# Reading a minibinder's interface with a tautomerase family protein

A single proline marks the binding site on this target, a tautomerase family protein. It starts a short helical turn just beyond a longer helix that mixes small nonpolar side chains with charged ones. The binder has 66 residues, arranged as an opening loop and two helices.

Target sequence: MRLGSHAPDAAWESQSDESEEEKVMPVAEIHVHEGRYDEPRLAKLGEAIQGALEAVLEVPPEDYFRIVHILPSHGFTHTPSFLGLTYSEDFILLKLTFIAGRPKEVRLALLKELNVRIVAATGVSPDDLAVLLHELPGENISFGQGLAQRAHISGGT

Starting binder: NNVELKFQSEQSRQQYIQNARELIESLEAILRALLEGDDPEANAPRIAKARETIRSVRDILRRAQQ

In silico complex, binder last:
């Protein structure tokens, strides 16, 4: 089973390939309770997210969009437990938005990689990380200029 | 520096350990496929990344087992 193992190689022959233009550009939205994550801990969290994206989705190190939502208690409410998980004030809700096309097995591996890395980097309980993966077709994302840069590449309009 | 791994229960710790083991197994399968593939020179960056990731997850697994 391959975790995003498609890569451009034999550069002299693959420059007509779609490999470089199939790069994902994930947008990460991190939701945490105010007062629980100081600036160094948030930096470690961001690095862990990027590391997981690089390892599983082959995102280049220079490709990142991260938004941190630091929320007061009245703006971020969750149950204390769910499905046998125990949540604390260190709870993180991470939403990742990226272009569709990765197989189910890759997306399941991404969920595990995120948990393993974020826990190791920040010391948060593995129960405290909830993740939403939001996939969009390439024509539904514009990176600027009002163009869907990935719709032109991924199969013609 | 002194990030201690915290687990809400022994069951939570064992699930985390299991997830790390499954990642290592998946990564080793990918690494084997890349090494045995038709164009190992073209796969060199992906091979290097897989090796780095396996090392990282193995270190994490060791920490969780202590």
């Amino acid at each position: 089973m391959r975790l995003g193992s498609h890569a451009p190689d034999a550069a002299w022959e693959s420059q007509s390939d779609e490999s470089e233009e199939e790069k994902v550009m994930p947008v990460a939205e991190i939701h945490v309770h105010e007062g629980r994550y100081d600036e160094p801990r948030l930096a470690k969290l961001g690095e862990a997210i990027q590391g997981a994206l690089e390892a599983v989705l082959e995102v280049p190190p220079e490709d990142y969009f991260r938004i941190v939502h630091i929320l007061p208690s009245h703006g971020f409410t969750h149950t204390p437990s769910f499905l046998g998980l125990t949540y604390s004030e260190d709870f993180i809700l991470l939403k990742l938005t990226f272009i569709a096309g990765r197989p189910k097995e890759v997306r399941l591996a991404l969920l595990k990689e995120l948990n393993v890395r974020i826990v190791a980097a920040t010391g948060v309980s593995p129960d405290d990380l909830a993740v939403l993966l939001h996939e969009l077709p390439g024509e539904n994302i514009s990176f600027g200029q009002g163009l869907a840069q990935r719709a032109h590449i991924s199969g013609g309009t | 520096n002194n990030v201690e791994l915290k687990f809400q229960s022994e069951q939570s710790r064992q699930q985390y350990i299991q997830n790390a083991r499954e990642l290592i197994e998946s990564l080793e399968a990918i690494l084997r496929a890349l090494l045995e593939g038709d164009d190992p020179e073209a796969n060199a960056p992906r091979i290097a990344k897989a090796r780095e990731t396996i090392r990282s997850v193995r270190d994490i697994l060791r920490r969780a087992q202590q």

The proline is target P126, and binder F7 and Y16 initially rest against it. All structures here are modeled, and every binding outcome is a prediction drawn from them, not a measurement. Each mutant is built on and compared with the running best, at first the starting binder.

## 1. S26L

Is there any binding penalty from S26L?

Prediction: Yes, a penalty. Binder S26, on helix 1, has no stable partner, and the leucine mutant cannot be placed reliably on the target. The contacts do not explain why. Serine stays.

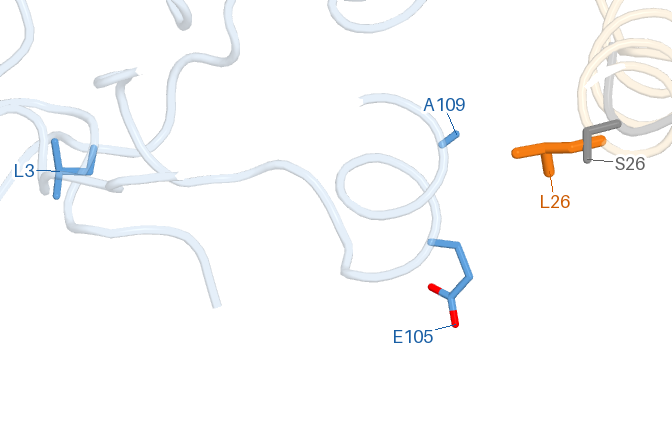
S26L, with the old side chain gray, the new one orange, and target L3, E105 and A109 blue. In every panel, a dashed line is a polar contact in that particular model; a bond that most other predictions lack is treated as absent in the text.

## 2. Y16I

Does Y16I strengthen the binder's hold?

Prediction: No, binding gets far weaker. On helix 1, binder Y16 lies against target V116, V119 and P126 and hydrogen-bonds to the V116 backbone. With isoleucine, no convincing complex forms, plausibly because it lacks tyrosine's reach and hydroxyl. Tyrosine stays.

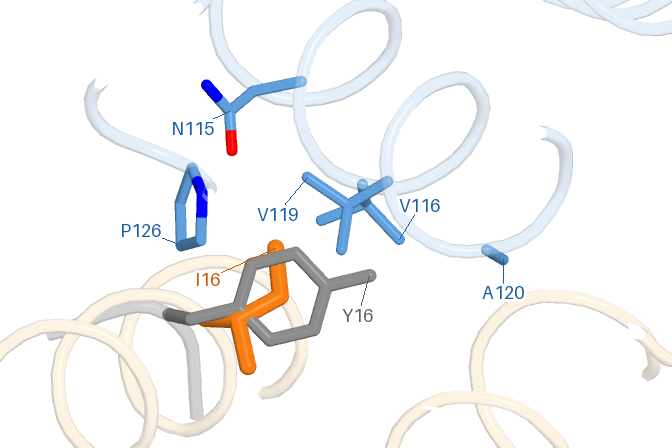
Y16I beside target V116, V119 and P126.

## 3. V57L

What happens to binding in the V57L mutant?

Prediction: It likely goes up sharply. Binder V57, on helix 2, grazes target E113, while leucine also brushes target V116. Binder A20 now settles against target V116, and binder R63 against target A120. Since leucine's own contacts are light, it may help by seating both helices better. This becomes the running best.

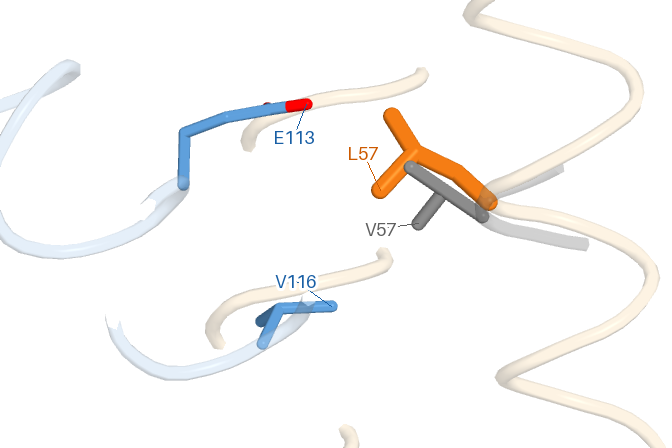
V57L beside target E113 and V116.

## 4. L23S/T53M

Does L23S/T53M carry a binding penalty?

Prediction: Yes, a large one. Binder L23, on helix 1, covers target A109, K112 and E113, whereas serine only hydrogen-bonds to E113. On helix 2, T53M trades faint contact with target A55, E113 and R117 for packing against E54 and A55. The binder shifts, and its R63 stops packing against target A120. Lost nonpolar coverage may contribute, but neither mutation is isolated. Both are dropped.

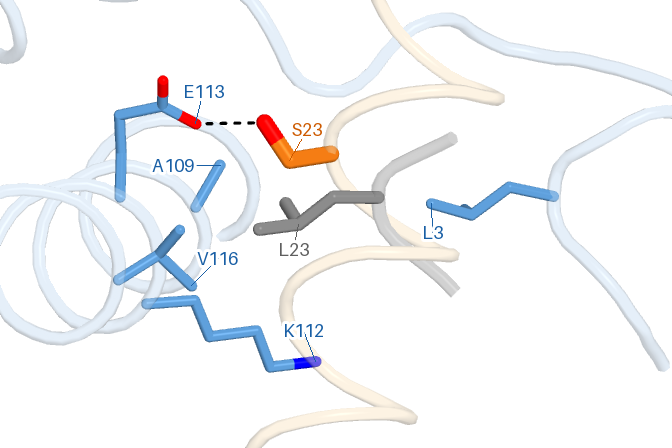
L23S beside target A109, K112 and E113.

## 5. L23E

Does L23E tighten the binder's grip?

Prediction: No, binding gets much weaker. Leucine's fit against target A109, K112 and E113 gives way to an uncertain placement. A carboxylate probably suits this partly buried spot poorly, especially beside the negative target E113. Leucine stays.

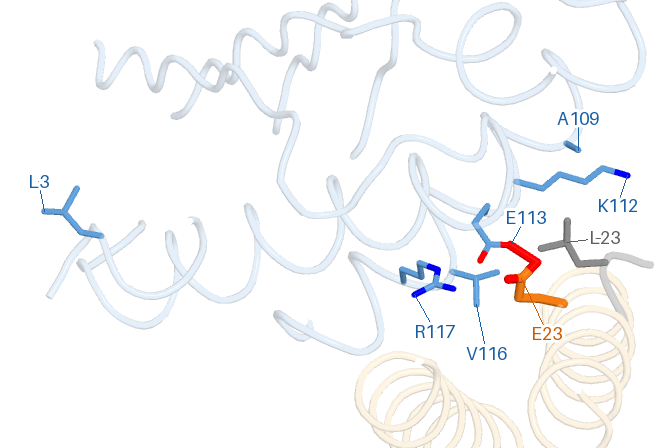
L23E near target A109, K112, E113 and V116.

## 6. F7D/E22F

What happens to binding with F7D/E22F?

Prediction: It likely falls steeply. In the binder's loop, F7 rests on target P126, but aspartate finds no lasting partner. On helix 1, E22F replaces a salt bridge to target K112 with packing alone. The binder moves, its V3 leaving target T122 and G123, and its L5 leaving target V119. Either mutation could be responsible, and neither is kept.

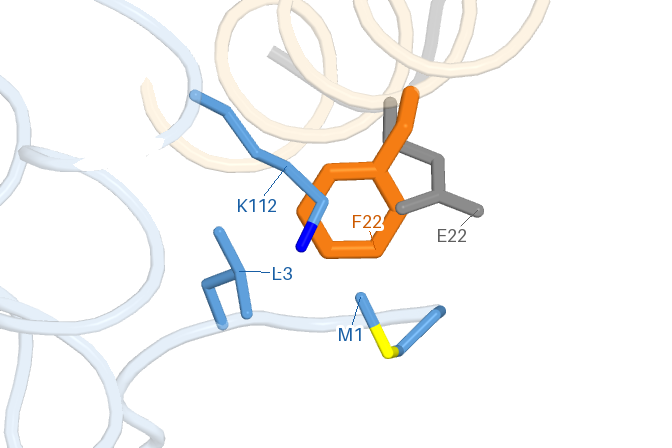
E22F with target M1, L3 and K112.

## 7. Q8K/A50I

Any binding penalty from Q8K/A50I?

Prediction: None, and no bonus either. Binder Q8, in the loop, contacts target T86, S125 and D127. Lysine keeps T86 and S125 and hydrogen-bonds to the T86 backbone, while binder S12 loses its hydrogen bond to target D127, perhaps an even trade. Binder position 50, on helix 2, has no consistent contact either way. The running best stands.

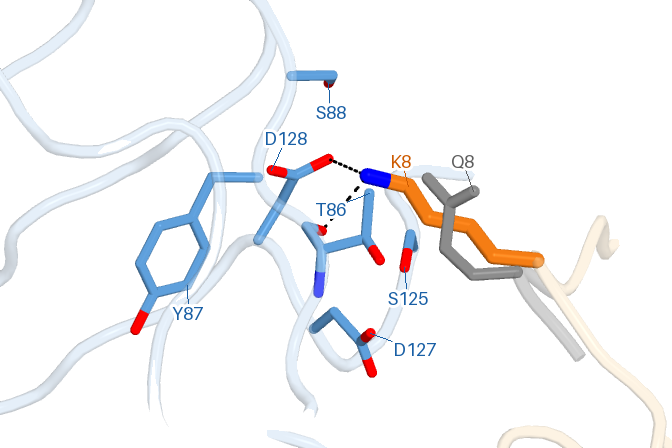
Q8K beside target T86, S125 and D127.

## 8. R46K

Does R46K strengthen the hold on the target?

Prediction: No, binding stays roughly where it is. Binder R46, on helix 2, forms a salt bridge with target E58, which lysine only skims. Binder Q8 also slips off target D127. The bridge appears to contribute little, though arginine stays.

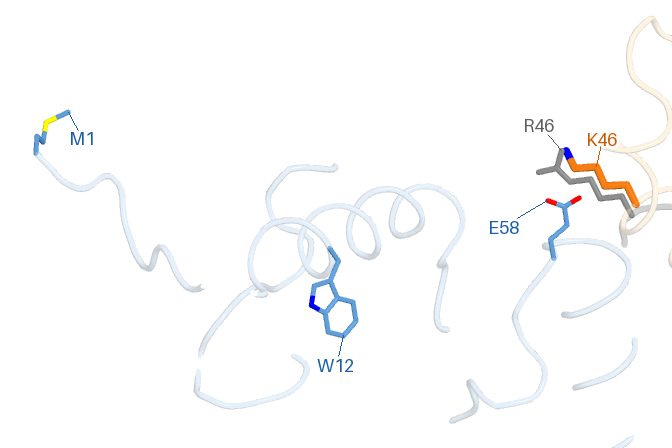
R46K with target M1, W12 and E58.

## 9. L5K/L57V

How does binding fare with L5K/L57V?

Prediction: It likely drops a long way, and the model finds no dependable arrangement. L5K puts a charge where the binder's loop meets nonpolar target V119. L57V undoes the favorable change of mutant 3, near target E113 and V116. That reversal might suffice, so lysine's share is unknown. Both leucines stay.

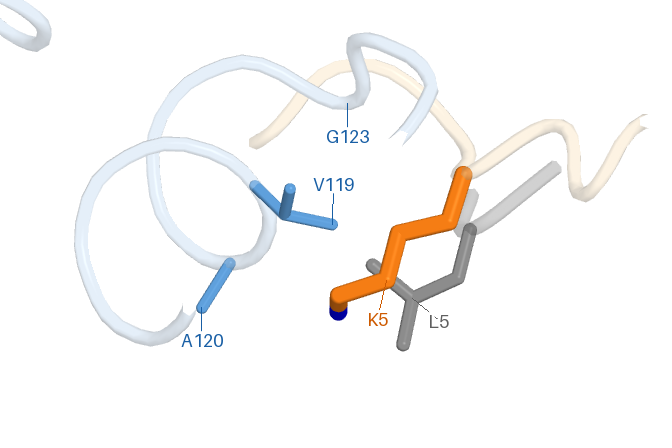
L5K beside target V119, A120 and G123.

## 10. T53H

Does T53H cost any binding?

Prediction: No, and it adds none either. Threonine's light contacts give way to histidine's packing and hydrogen bond with target E113. Losses elsewhere may offset this: binder A20 leaves target V116, and binder R46 and K49 lose their salt bridges to target E58 and E54. Threonine stays.

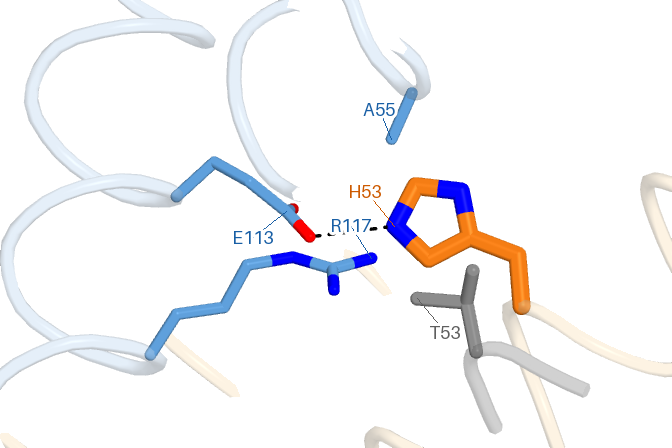
T53H beside target A55, E113 and R117.

## 11. Q8H/T53F

Does Q8H/T53F make the binder hold more firmly?

Prediction: No, binding gets far weaker. Histidine keeps glutamine's partners and adds a hydrogen bond to target S125. Phenylalanine leans on target E54 and A55. Binder L23 exchanges target A109 for V116, and binder R63 loses its packing with target A120. The resemblance to mutant 4 suggests that nonpolar bulk at binder position 53 unsettles the interface, although neither pair isolates it. Both mutations are dropped.

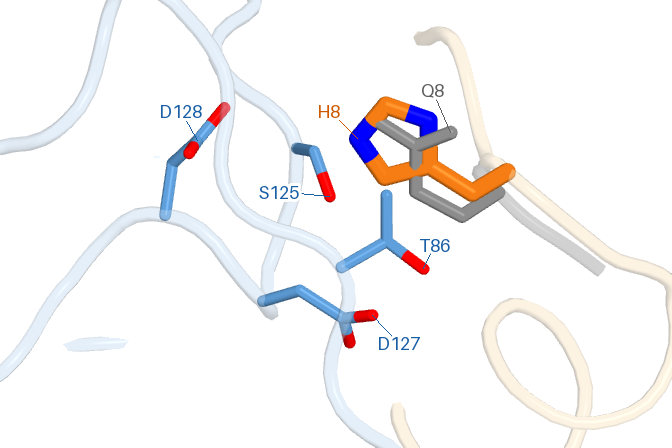
Q8H beside target T86, S125 and D127.

## 12. S12F/I30M

What happens to binding in the S12F/I30M mutant?

Prediction: It likely goes down sharply. On helix 1, binder S12 hydrogen-bonds to target D127, and binder I30 touches target L3. The mutant has no trustworthy placement. Phenylalanine cannot make serine's bond, but mutant 7 tolerates that loss, so the ring's bulk or the methionine may matter more. Neither is kept.

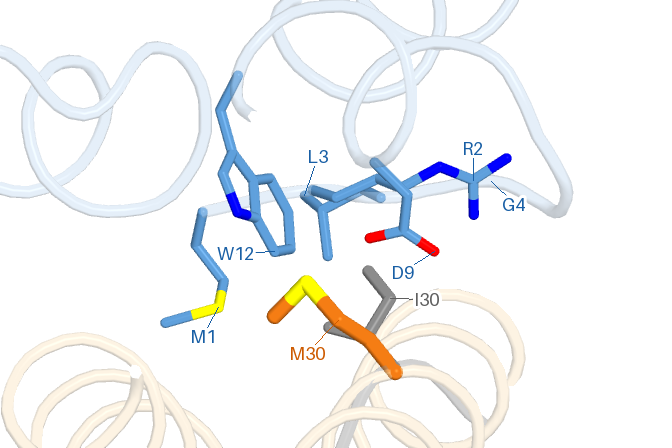
I30M laid onto the earlier design's pose, near target L3, D9 and W12.

## 13. K6Q/I60L

Is there a binding penalty for K6Q/I60L?

Prediction: Yes, a heavy one, and the complex becomes uncertain. Binder K6, in the loop, only brushes target D90 and G123 through P126. Binder I60, on helix 2, sits against target V116 and A120. Isoleucine's branching may suit that nonpolar patch, but the pair cannot establish this. The running best stands.

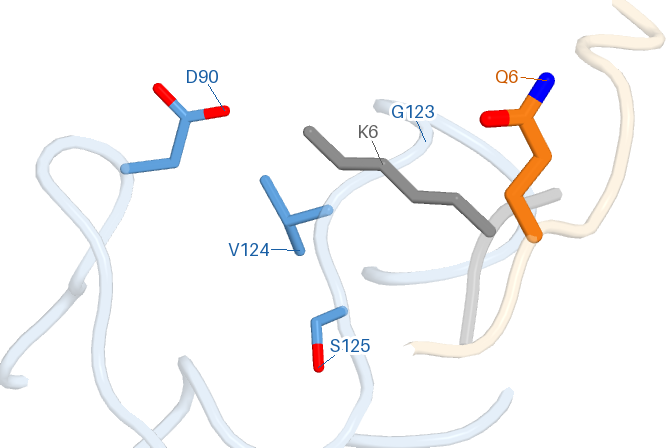
K6Q near target D90, G123, V124 and S125.

## 14. K6H

Does K6H improve the binder's grip?

Prediction: No, binding stays about level. Of lysine's glancing contacts, histidine retains target S125 and P126, while binder A20 leaves target V116. Lysine seems dispensable here, which casts more suspicion on I60L in mutant 13. K6H is not carried forward.

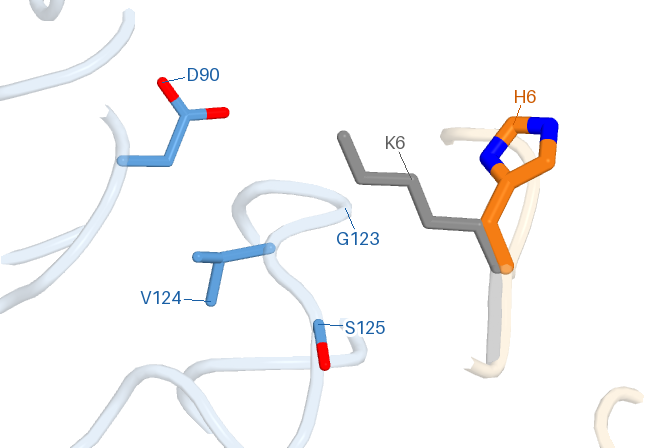
K6H near target D90, G123, V124 and S125.

## 15. Q8K/S56T

What becomes of binding with Q8K/S56T?

Prediction: It likely goes up. Binder K8 keeps contact with target T86, forms a salt bridge with target D127 and hydrogen-bonds to the target G84 backbone. Binder S12 again loses its bond to D127. On helix 2, binder T56 grazes target R117, where serine has no regular partner. Q8K also appears in the neutral mutant 7, so threonine or the combination may be responsible. This becomes the running best.

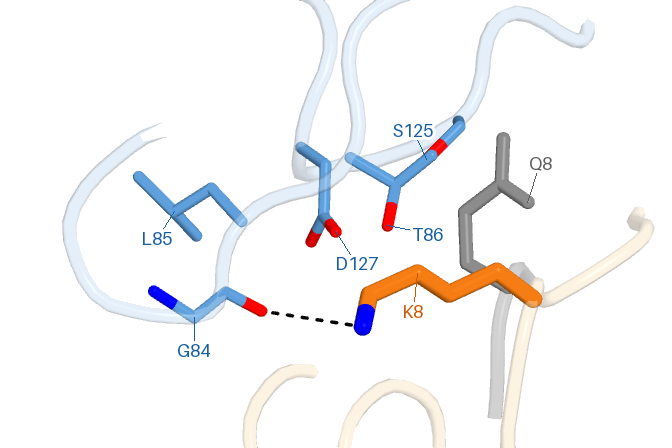
Q8K beside target G84, T86 and D127.

## 16. S26W/L27H

Any binding penalty from S26W/L27H?

Prediction: None; it is a bonus. Neither original helix 1 residue engages the target steadily. Binder W26 now spans target V56, V106 and A109, while binder H27 rests on target A55 and hydrogen-bonds to target E113. Binder L23 gains packing with target V116, and binder L57 with target E113. The broad indole may cover a patch that leucine in mutant 1 cannot, though histidine may share the credit. Both are kept.

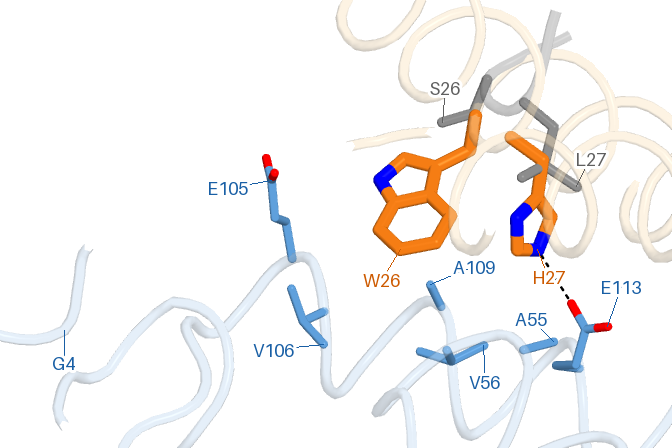
S26W/L27H with target A55, V56, V106, A109 and E113.

## What the target wants

Mutant 16 is the overall best. It carries Q8K/S26W/L27H/S56T/V57L and is predicted to bind far better than the start, with a confidently modeled interface.

Final binder: NNVELKFKSEQSRQQYIQNARELIEWHEAILRALLEGDDPEANAPRIAKARETIRTLRDILRRAQQ

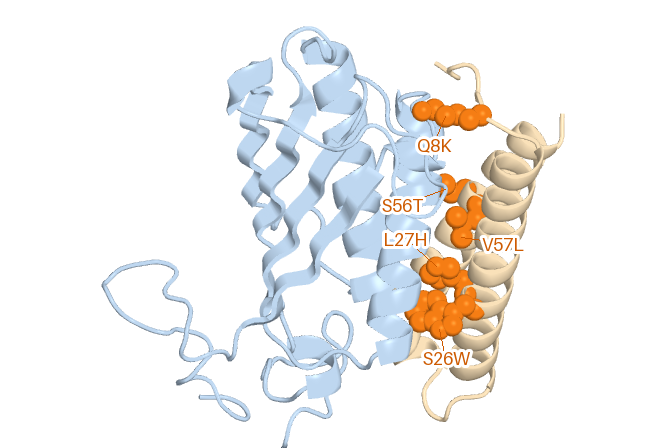
The final complex, with the target pale blue, the binder pale orange and side chains that differ from the start as orange spheres.

The predictions favor nonpolar coverage of the target from A109 to P126. On the binder, that means tyrosine at 16 with its hydrogen bond to the target backbone, and leucines at 23 and 57. Binder L5, F7 and I60 extend this surface, though their evidence comes only from paired mutations.

They also favor a large aromatic at binder position 26 with a hydrogen-bonding histidine at 27, and lysine at 8 with threonine at 56. In the final model, binder K8 meets target T86 and S125, so its salt bridge to D127 is not a fixed feature. Binder positions 6 and 46 tolerate histidine and lysine, respectively.

The predictions disfavor isoleucine at binder position 16, a negative charge at 23 and leucine alone at 26. Less certainly, they warn against methionine or phenylalanine at 53, charges at 5 or 7, and the S12F/I30M pair.